# Fitting a nanobody to the strands and loops of a copper chaperone

The chemical problem at this site is that greasy and charged groups sit side by side. The target, a copper chaperone from Hyphomicrobiales (possibly just one domain of it), offers strands bearing leucine, lysine, arginine and glutamate, bordered by loops with a proline and more lysines. A binder has to cover the nonpolar parts without stranding the charges away from water.

Target sequence: MQLYKIPKMKCDGCVRTIEDALKSLDPAAKISCDLETREVAVDTRALPSLVAEALAAVGYNGTLLEA

Starting nanobody, a VHH of 122 residues: QVQLQESGGGLVQAGGSLRLSCAVSGSSISILVADWYRQAPGKQRELVASLLSDGYTDYADSVKGRFTITRDNAKNTVYLQMNSLKPEDTAVYYCHAYIRLYSSGRPYDQYWGQGTQVTVSS

Here is the predicted structure of the unmutated complex.
């Protein structure tokens, strides 16, 4: 499980974009978004570098807090 | 162990500029994410600016193009440059950070400063 801070994730539209990007990377990913903290937990076999790259590609850059 | 201390607040006329500083004290730390929040009287605290470890920045729509968050890693200091200030920018500004304290054994903790008042007169 990987935890990211994503400051731009401000609304449900942002969540949908992030979820779509992560599902495109790994269709089996389990994703939990928290709009209050602007944190995203993702359970995936994808490497953290690939997850961060996928997020950046859609403009929702994140910092890995915990893996 | 870790303390965040804001400075640089004060009274300024509309259209003016201020630079806020947030000095992060502590040894063997890594700042993972740096943020500025603000809270106006009677309003909820809002995220104003964020700076990620890779250099990516994000801003609230209300301050975009006027405010710039930066950091000086040698000084462990985070800055908020505020230009073209408006009366609606009047608030207490708080420094916030996600910090890894290597002696703690935890992946990170969150820290808040005590706040600095910014007052913009018309």
């Amino acid at each position: 499980m990987q935890l990211y801070k994503i400051p731009k994730m401000k609304c449900d539209g942002c969540v949908r974009t992030i979820e779509d990007a992560l599902k495109s990377l790994d269709p089996a990913a389990k994703i939990s978004c928290d709009l209050e903290t602007r944190e995203v937990a993702v359970d995936t076999r994808a490497l953290p570098s690939l997850v961060a790259e996928a997020l950046a590609a859609v403009g929702y850059n994140g910092t890995l807090l915990e893996a | 162990q870790v303390q965040l201390q804001e400075s640089g607040g004060g009274l300024v006329q509309a259209g003016g500029s201020l630079r806020l500083s947030c000095a992060v004290s502590g040894s063997s730390i890594s700042i993972l994410v740096a943020d500025w929040y603000r809270q106006a009287p009677g309003k909820q605290r809002e995220l104003v600016a964020s700076l990620l470890s890779d250099g990516y920045t994000d801003y609230a729509d209300s301050v975009k193009g006027r405010f710039t968050i930066t950091r000086d890693n040698a000084k462990n200091t985070v800055y908020l440059q505020m230009n073209s200030l408006k009366p609606e920018d009047t608030a207490v500004y708080y420094c916030h950070a996600y910090i890894r304290l290597y002696s703690s054994g935890r992946p990170y903790d969150q820290y808040w400063g005590q706040g600095t008042q910014v007052t913009v007169s018309s």

Numbering runs sequentially along each chain and follows no antibody scheme. All structures here are computed, and so is every verdict on whether a mutation helps, hurts or makes no difference; nothing is measured.

In the starting model, the binder's CDR2 lies along the target's loops around Pro7, Lys10 and Asn61, while CDR1 and CDR3 meet the strands around Lys5 and Leu65. Mutations are always in the binder. Each trial is built on and compared with the reference, meaning the best design so far.

## Trial 1: Tyr98Arg + Pro107Glu

This pair of CDR3 mutations gives a large predicted loss. In the reference, Tyr98 hydrogen-bonds to the target's Lys5 and Glu39 and rests against Lys5 and Leu65, while Pro107 leans on the target's Glu66. The variant cannot be placed reliably, so its contacts are unknown. Arginine would bring positive charge near Lys5, and glutamate negative charge near Glu66. Either repulsion could contribute, and the starting design remains the reference.

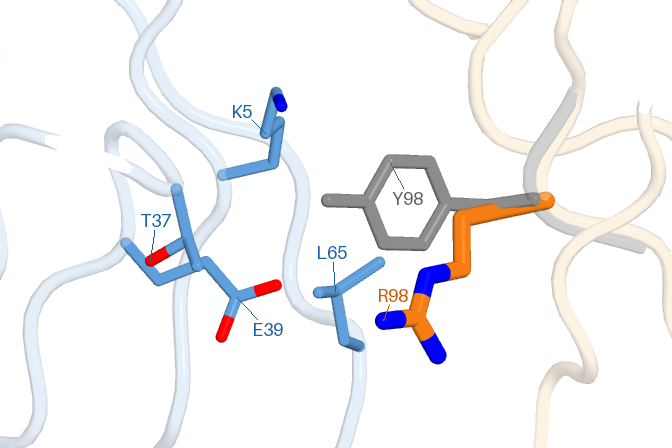
Tyr98Arg, overlaid on the reference pose near the target's Lys5, Thr37, Glu39 and Leu65, with the old side chain gray, the new one orange and target residues blue. The close-ups each come from a single predicted structure, whose polar contacts are dashed; the text follows the consensus of the predictions, so the two can differ.

## Trial 2: Asp58Met + Tyr59Ser

With these two CDR2 mutations, the nanobody is expected to be a stronger binder. Asp58 touches the target's Pro7 and Lys8 and forms a salt bridge with Lys10, and the backbone of Tyr59 hydrogen-bonds to that same lysine. Afterwards, Met58 keeps only the Pro7 contact, and Ser59 has no lasting partner.

The design therefore improves while giving up polar contacts. Perhaps a nonpolar side chain suits the proline ring better than a carboxylate does, and an exposed salt bridge is worth little in water. This trial cannot divide the credit, and both mutations go into the new reference.

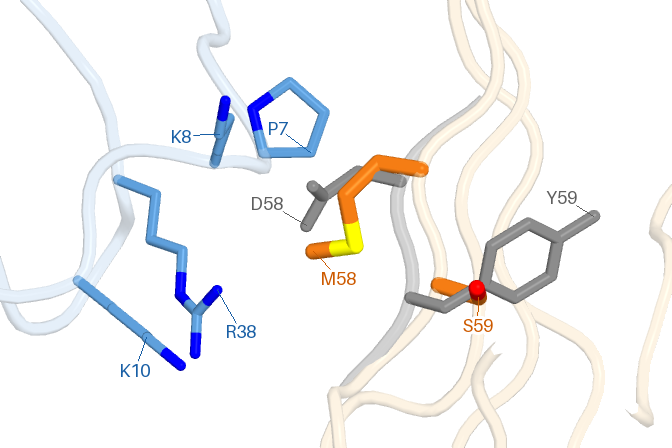
Asp58Met + Tyr59Ser, shown with the target's Pro7, Lys8, Lys10 and Arg38.

## Trial 3: Asp54Asn + Tyr56Trp

The result is a large predicted loss. In CDR2, Asp54 only grazes the target's Asn61, and Asn54 makes no consistent contact. Trp56 lies against Asn61, as Tyr56 does. Elsewhere, the binder's Leu47 picks up the target's Pro7, but its Ser53 loses a hydrogen bond to the target's Thr63.

Those distant effects suggest a shift in how the binder sits, caused perhaps by the larger ring or the removed charge. Neither mutation is kept.

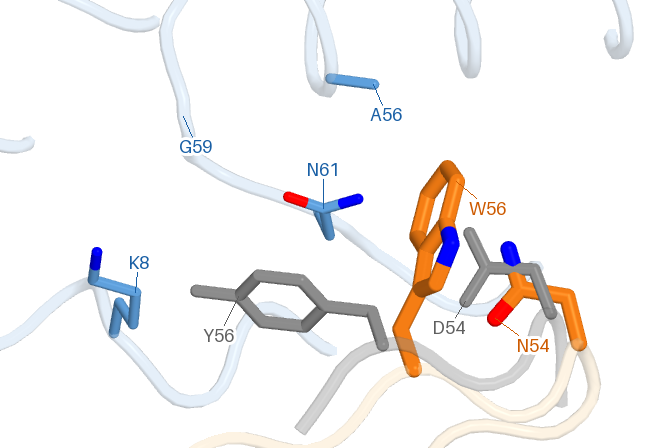
Asp54Asn + Tyr56Trp, with the target's Lys8, Ala56, Gly59 and Asn61.

## Trial 4: Tyr56Phe + Tyr98Ser

This variant is expected to be a much weaker binder, and modelling finds no dependable arrangement for the complex. Phe56 retains the ring that meets the target's Asn61 but lacks the hydroxyl. Ser98 retains a hydroxyl, but on a side chain probably too short to reach the target's Lys5 and Glu39 or cover Leu65. The second mutation looks more disruptive, although the pairing prevents a firm assignment. Both tyrosines stay.

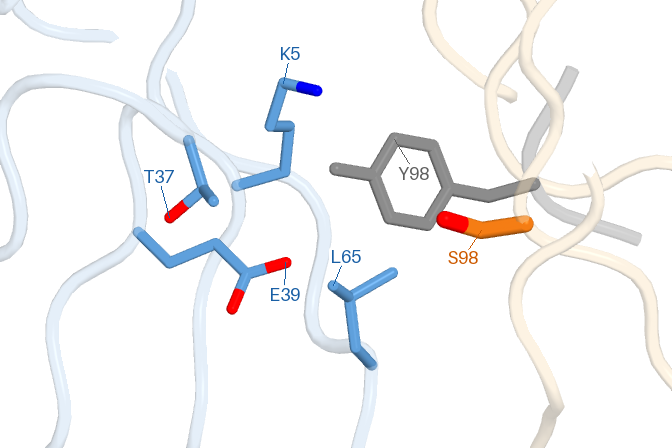
Tyr98Ser amid the target's Lys5, Thr37, Glu39 and Leu65.

## Trial 5: Ser50His

A large predicted loss follows from this single mutation. Ser50, in CDR2, sits against the target's Pro7, and with histidine there the binder has no convincing placement. The likely reason is space: an imidazole is far bulkier than a serine hydroxyl, and a proline ring can do little to move aside. Ser50 is retained.

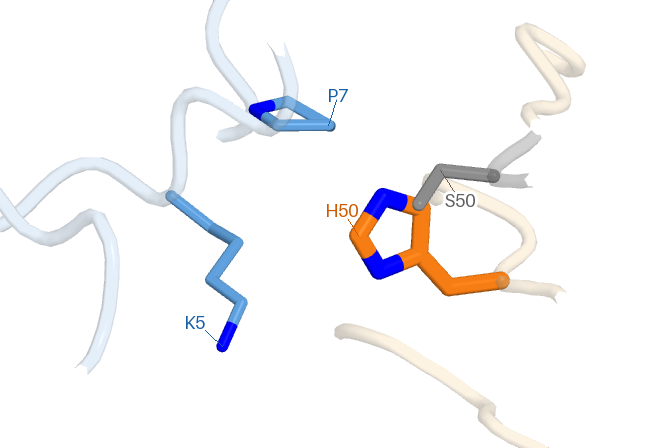
Ser50His, superimposed with the target's Lys5 and Pro7.

## Trial 6: Met58Asp + Pro107Gly

Together these produce a large predicted loss. Met58 contacts the target's Pro7, whereas the restored Asp58 touches only Lys8 and does not recover its original salt bridge. Gly107 gives up the proline's contact with the target's Glu66. The binder's Ser53 also loses a hydrogen bond to the target's Thr63.

Contacts are thus disturbed in both CDR2 and CDR3, and this trial alone cannot say which matters more. The reference is unchanged.

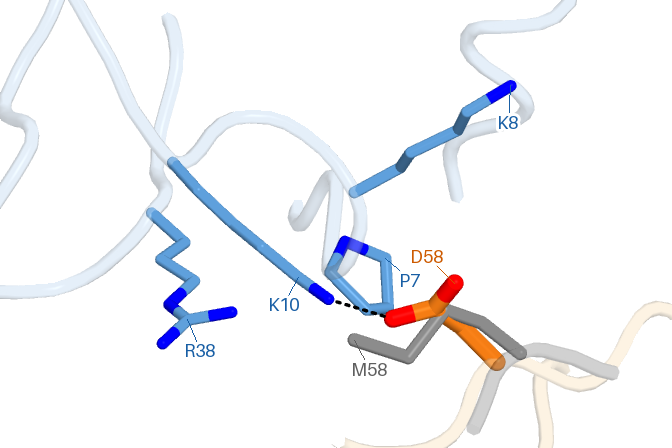
Met58Asp beside the target's Pro7, Lys8, Lys10 and Arg38.

## Trial 7: Gln110Asn

The shorter amide is expected to make a weaker binder. Gln110, in CDR3, just brushes the target's Glu39, and Asn110 no longer reaches the target consistently. So faint a contact does not really explain the result, though the glutamine might also help shape its own loop. It stays in place.

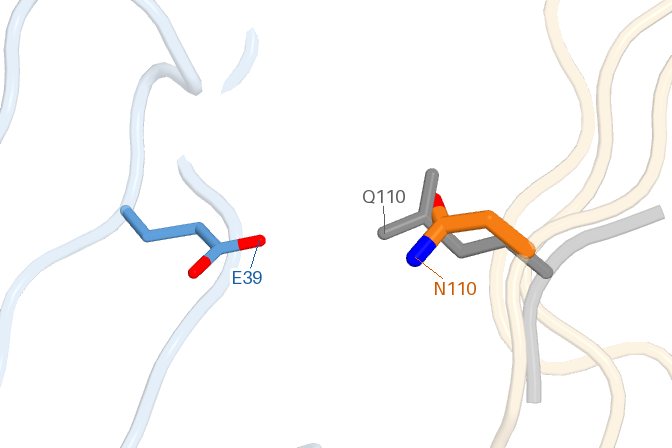
Gln110Asn and the target's Glu39.

## Trial 8: Pro107Gly

On its own, this mutation is a predicted loss. The contact between Pro107 and the target's Glu66 disappears, with nothing to replace it. Proline also restricts the backbone while glycine frees it, so CDR3 may become more costly to order on binding.

The setback is smaller than in trial 6, which suggests that Met58Asp adds damage of its own there. Pro107 is kept.

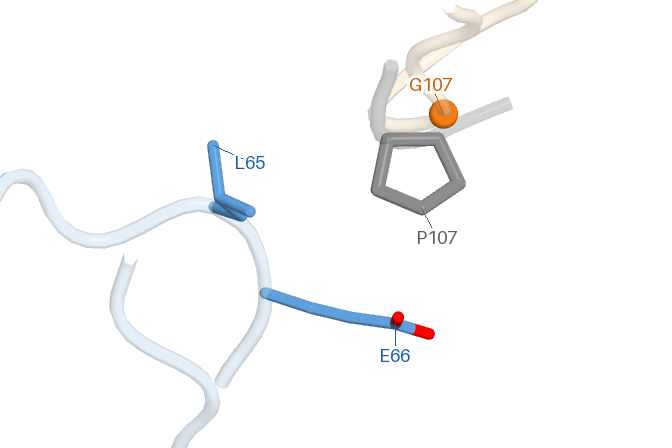
Pro107Gly next to the target's Leu65 and Glu66.

## Trial 9: Tyr108His

Here the nanobody is expected to be a weaker binder. Tyr108, in CDR3, spans the target's Leu3 and Leu65, whereas His108 reaches only Leu65. The binder's Leu52 gains a contact with the target's Thr63, apparently without making up the difference. A smaller, more polar ring is probably a poorer cover for two neighboring leucines, and the tyrosine remains.

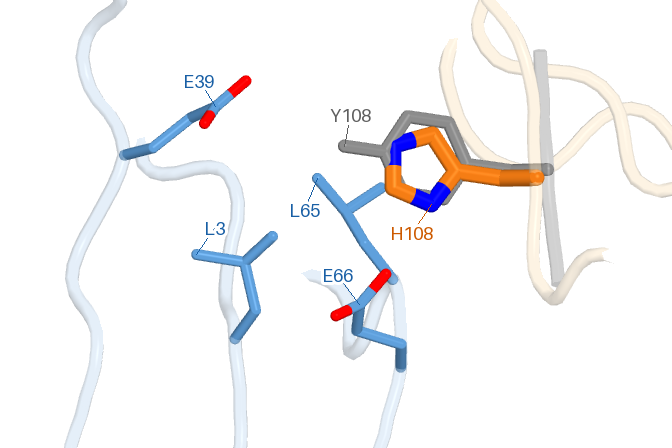
Tyr108His with the target's Leu3, Glu39, Leu65 and Glu66.

## Trial 10: Val33Leu + Tyr108His

The combination brings a large predicted loss, with no trustworthy model of the bound state. In the reference, Val33 of CDR1 nestles against the target's Lys5 and Thr63, and Tyr108 covers the two leucines.

Because Tyr108His alone does less harm and still gives a defined complex, Val33Leu is the likely source of the extra damage, at least in this combination. Leucine's additional carbon and different branching may not fit the space that valine fills. Both mutations are dropped.

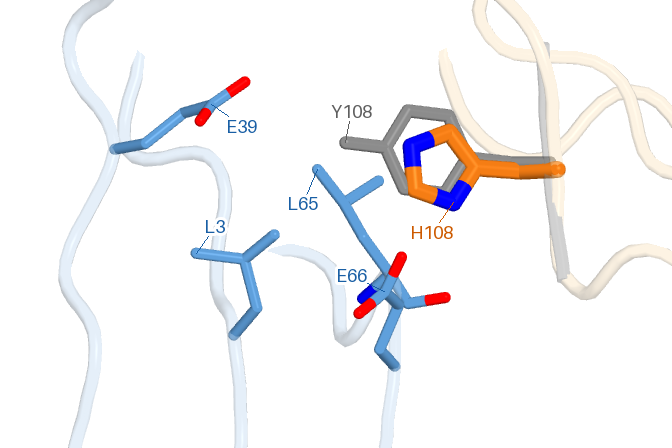
Tyr108His in the double mutant, with the target's Leu3, Glu39, Leu65 and Glu66.

## Trial 11: Tyr98Leu

Leucine at this position is expected to give a much weaker binder, and its placement on the target is unresolved. It could in principle supply nonpolar contact with the target's Leu65, but it cannot reproduce the tyrosine's hydrogen bonds to Lys5 and Glu39, or its flat shape.

This trial isolates position 98, and it agrees with the paired trials containing arginine and serine. The inference is that the site needs a ring and a polar tip together, so Tyr98 stays.

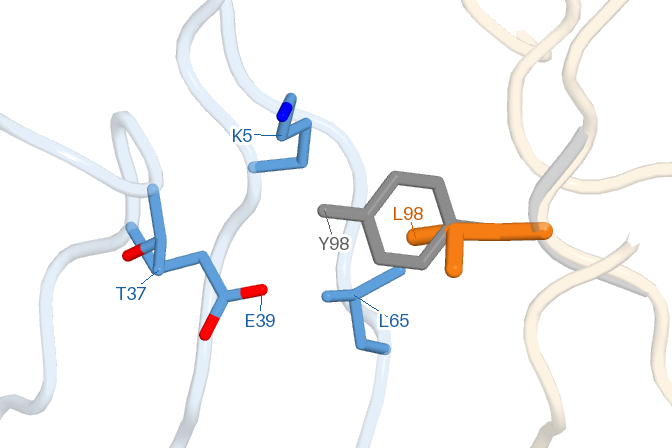
Tyr98Leu, overlaid on the reference pose with the target's Lys5, Thr37, Glu39 and Leu65.

## Trial 12: Ser59Tyr + Ser103Gly

These mutations amount to a predicted loss. Neither position 59 in CDR2 nor position 103 in CDR3 holds a contact with the target, before or after, and the restored Tyr59 does not regain its backbone hydrogen bond to the target's Lys10. The contacts offer no explanation, and with two mutations present the result cannot establish that Ser59 helps by itself. Both serines are retained.

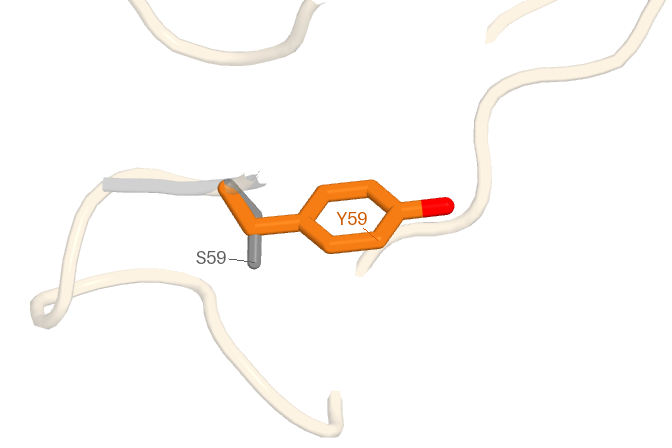
Ser59Tyr, with no target residue near enough to be drawn.

## Trial 13: Pro107Trp

The tryptophan variant is expected to be a weaker binder. Trp107 keeps the contact with the target's Glu66 and adds one with the terminal Ala67, but the binder's Arg100 loses its hydrogen bond to the backbone of the target's Leu65.

Both a smaller and a larger residue fall short of proline here. That suggests its value lies in shaping CDR3, which extra surface contact does not replace. Pro107 remains.

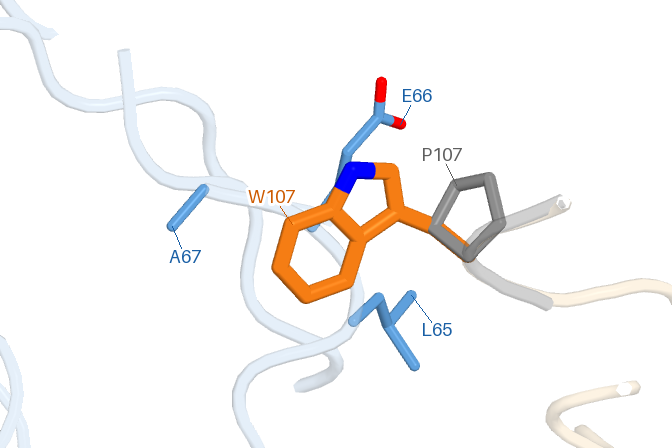
Pro107Trp alongside the target's Leu65, Glu66 and Ala67.

## Trial 14: Met58Tyr

This substitution yields a predicted gain. Where Met58 touches only the target's Pro7, Tyr58 lies against both Pro7 and Lys8 and hydrogen-bonds to Arg38.

Aromatic rings pair well with proline and with the hydrocarbon stem of lysine, and a hydroxyl can accept a hydrogen bond from arginine. Tyrosine thus seems to serve both the nonpolar and polar parts of this patch. The variant becomes the reference.

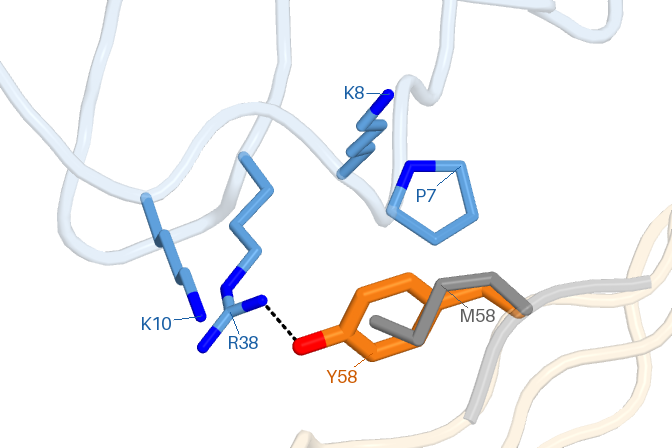
Met58Tyr among the target's Pro7, Lys8, Lys10 and Arg38.

## Trial 15: Tyr58Asp

Returning to aspartate causes a large predicted loss. Asp58 touches the target's Lys8 and forms a salt bridge with Lys10, but the Pro7 contact and the Arg38 hydrogen bond are gone. As in trial 6, the binder's Ser53 also loses a hydrogen bond to the target's Thr63.

The nearby lysines and arginine make an acid look attractive, yet this single mutation suggests that covering the patch matters more than matching its charge. Tyr58 is kept.

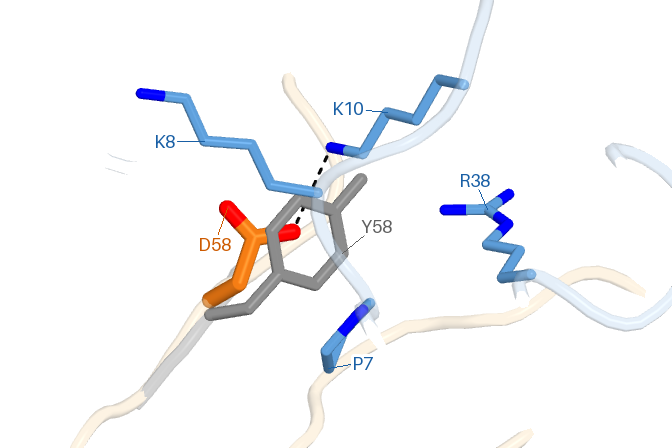
Tyr58Asp, shown with the target's Pro7, Lys8, Lys10 and Arg38.

## Trial 16: Leu52Tyr

This nanobody is expected to be a much weaker binder. Leu52, in CDR2, fits against the target's Pro7, Asn61 and Gly62, while the tyrosine variant settles into no credible binding geometry. Contact with a glycine implies a close approach to the target's backbone, probably leaving little room for a long, rigid ring. Leu52 stays.

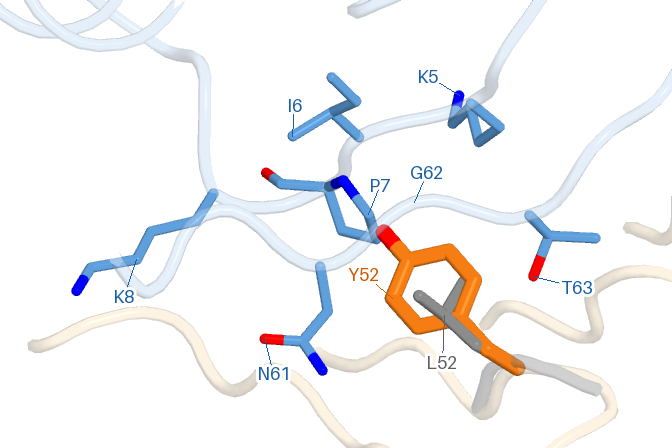
Leu52Tyr, overlaid on the reference pose with the target's Lys5, Ile6, Pro7, Lys8, Asn61, Gly62 and Thr63.

## The final design

The best design overall comes from trial 14 and differs from the start by Asp58Tyr + Tyr59Ser. It is expected to be a much stronger binder than the starting nanobody, and its interface is modelled with confidence. The target's Lys10 now forms a salt bridge with the binder's framework residue Asp61.

Final sequence: QVQLQESGGGLVQAGGSLRLSCAVSGSSISILVADWYRQAPGKQRELVASLLSDGYTYSADSVKGRFTITRDNAKNTVYLQMNSLKPEDTAVYYCHAYIRLYSSGRPYDQYWGQGTQVTVSS

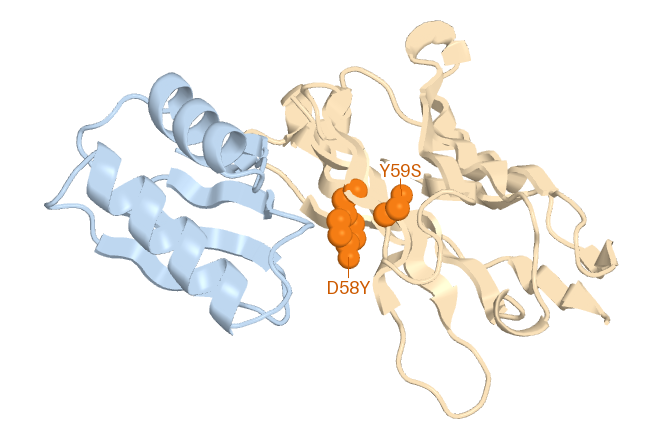
The whole final complex, with the target pale blue, the binder pale orange and the side chains that differ from the start as orange spheres.

## What this target wants from a binder

The predictions favor tyrosine where nonpolar surface meets charged groups: binder position 98 against the target's Lys5, Glu39 and Leu65, and position 58 against Pro7, Lys8 and Arg38. They also prefer tyrosine to histidine at 108, over the target's Leu3 and Leu65.

Closer-fitting spots appear to need compact side chains, namely Ser50 and Leu52 by the target's Pro7 and, less certainly, Val33 by Lys5 and Thr63. In CDR3, Pro107 and Gln110 outperform the replacements tried. The hydrogen bonds from the binder's Ser53 to Thr63 and from its Arg100 to the Leu65 backbone look worth preserving, since losing them accompanies predicted weakening.

The models argue against extra bulk at 50 or 52, removing the tyrosine at 98, and choosing aspartate at 58 merely because the target is positive there. They also warn against judging a mutation by its new contacts alone, because these can come at the expense of a hydrogen bond elsewhere.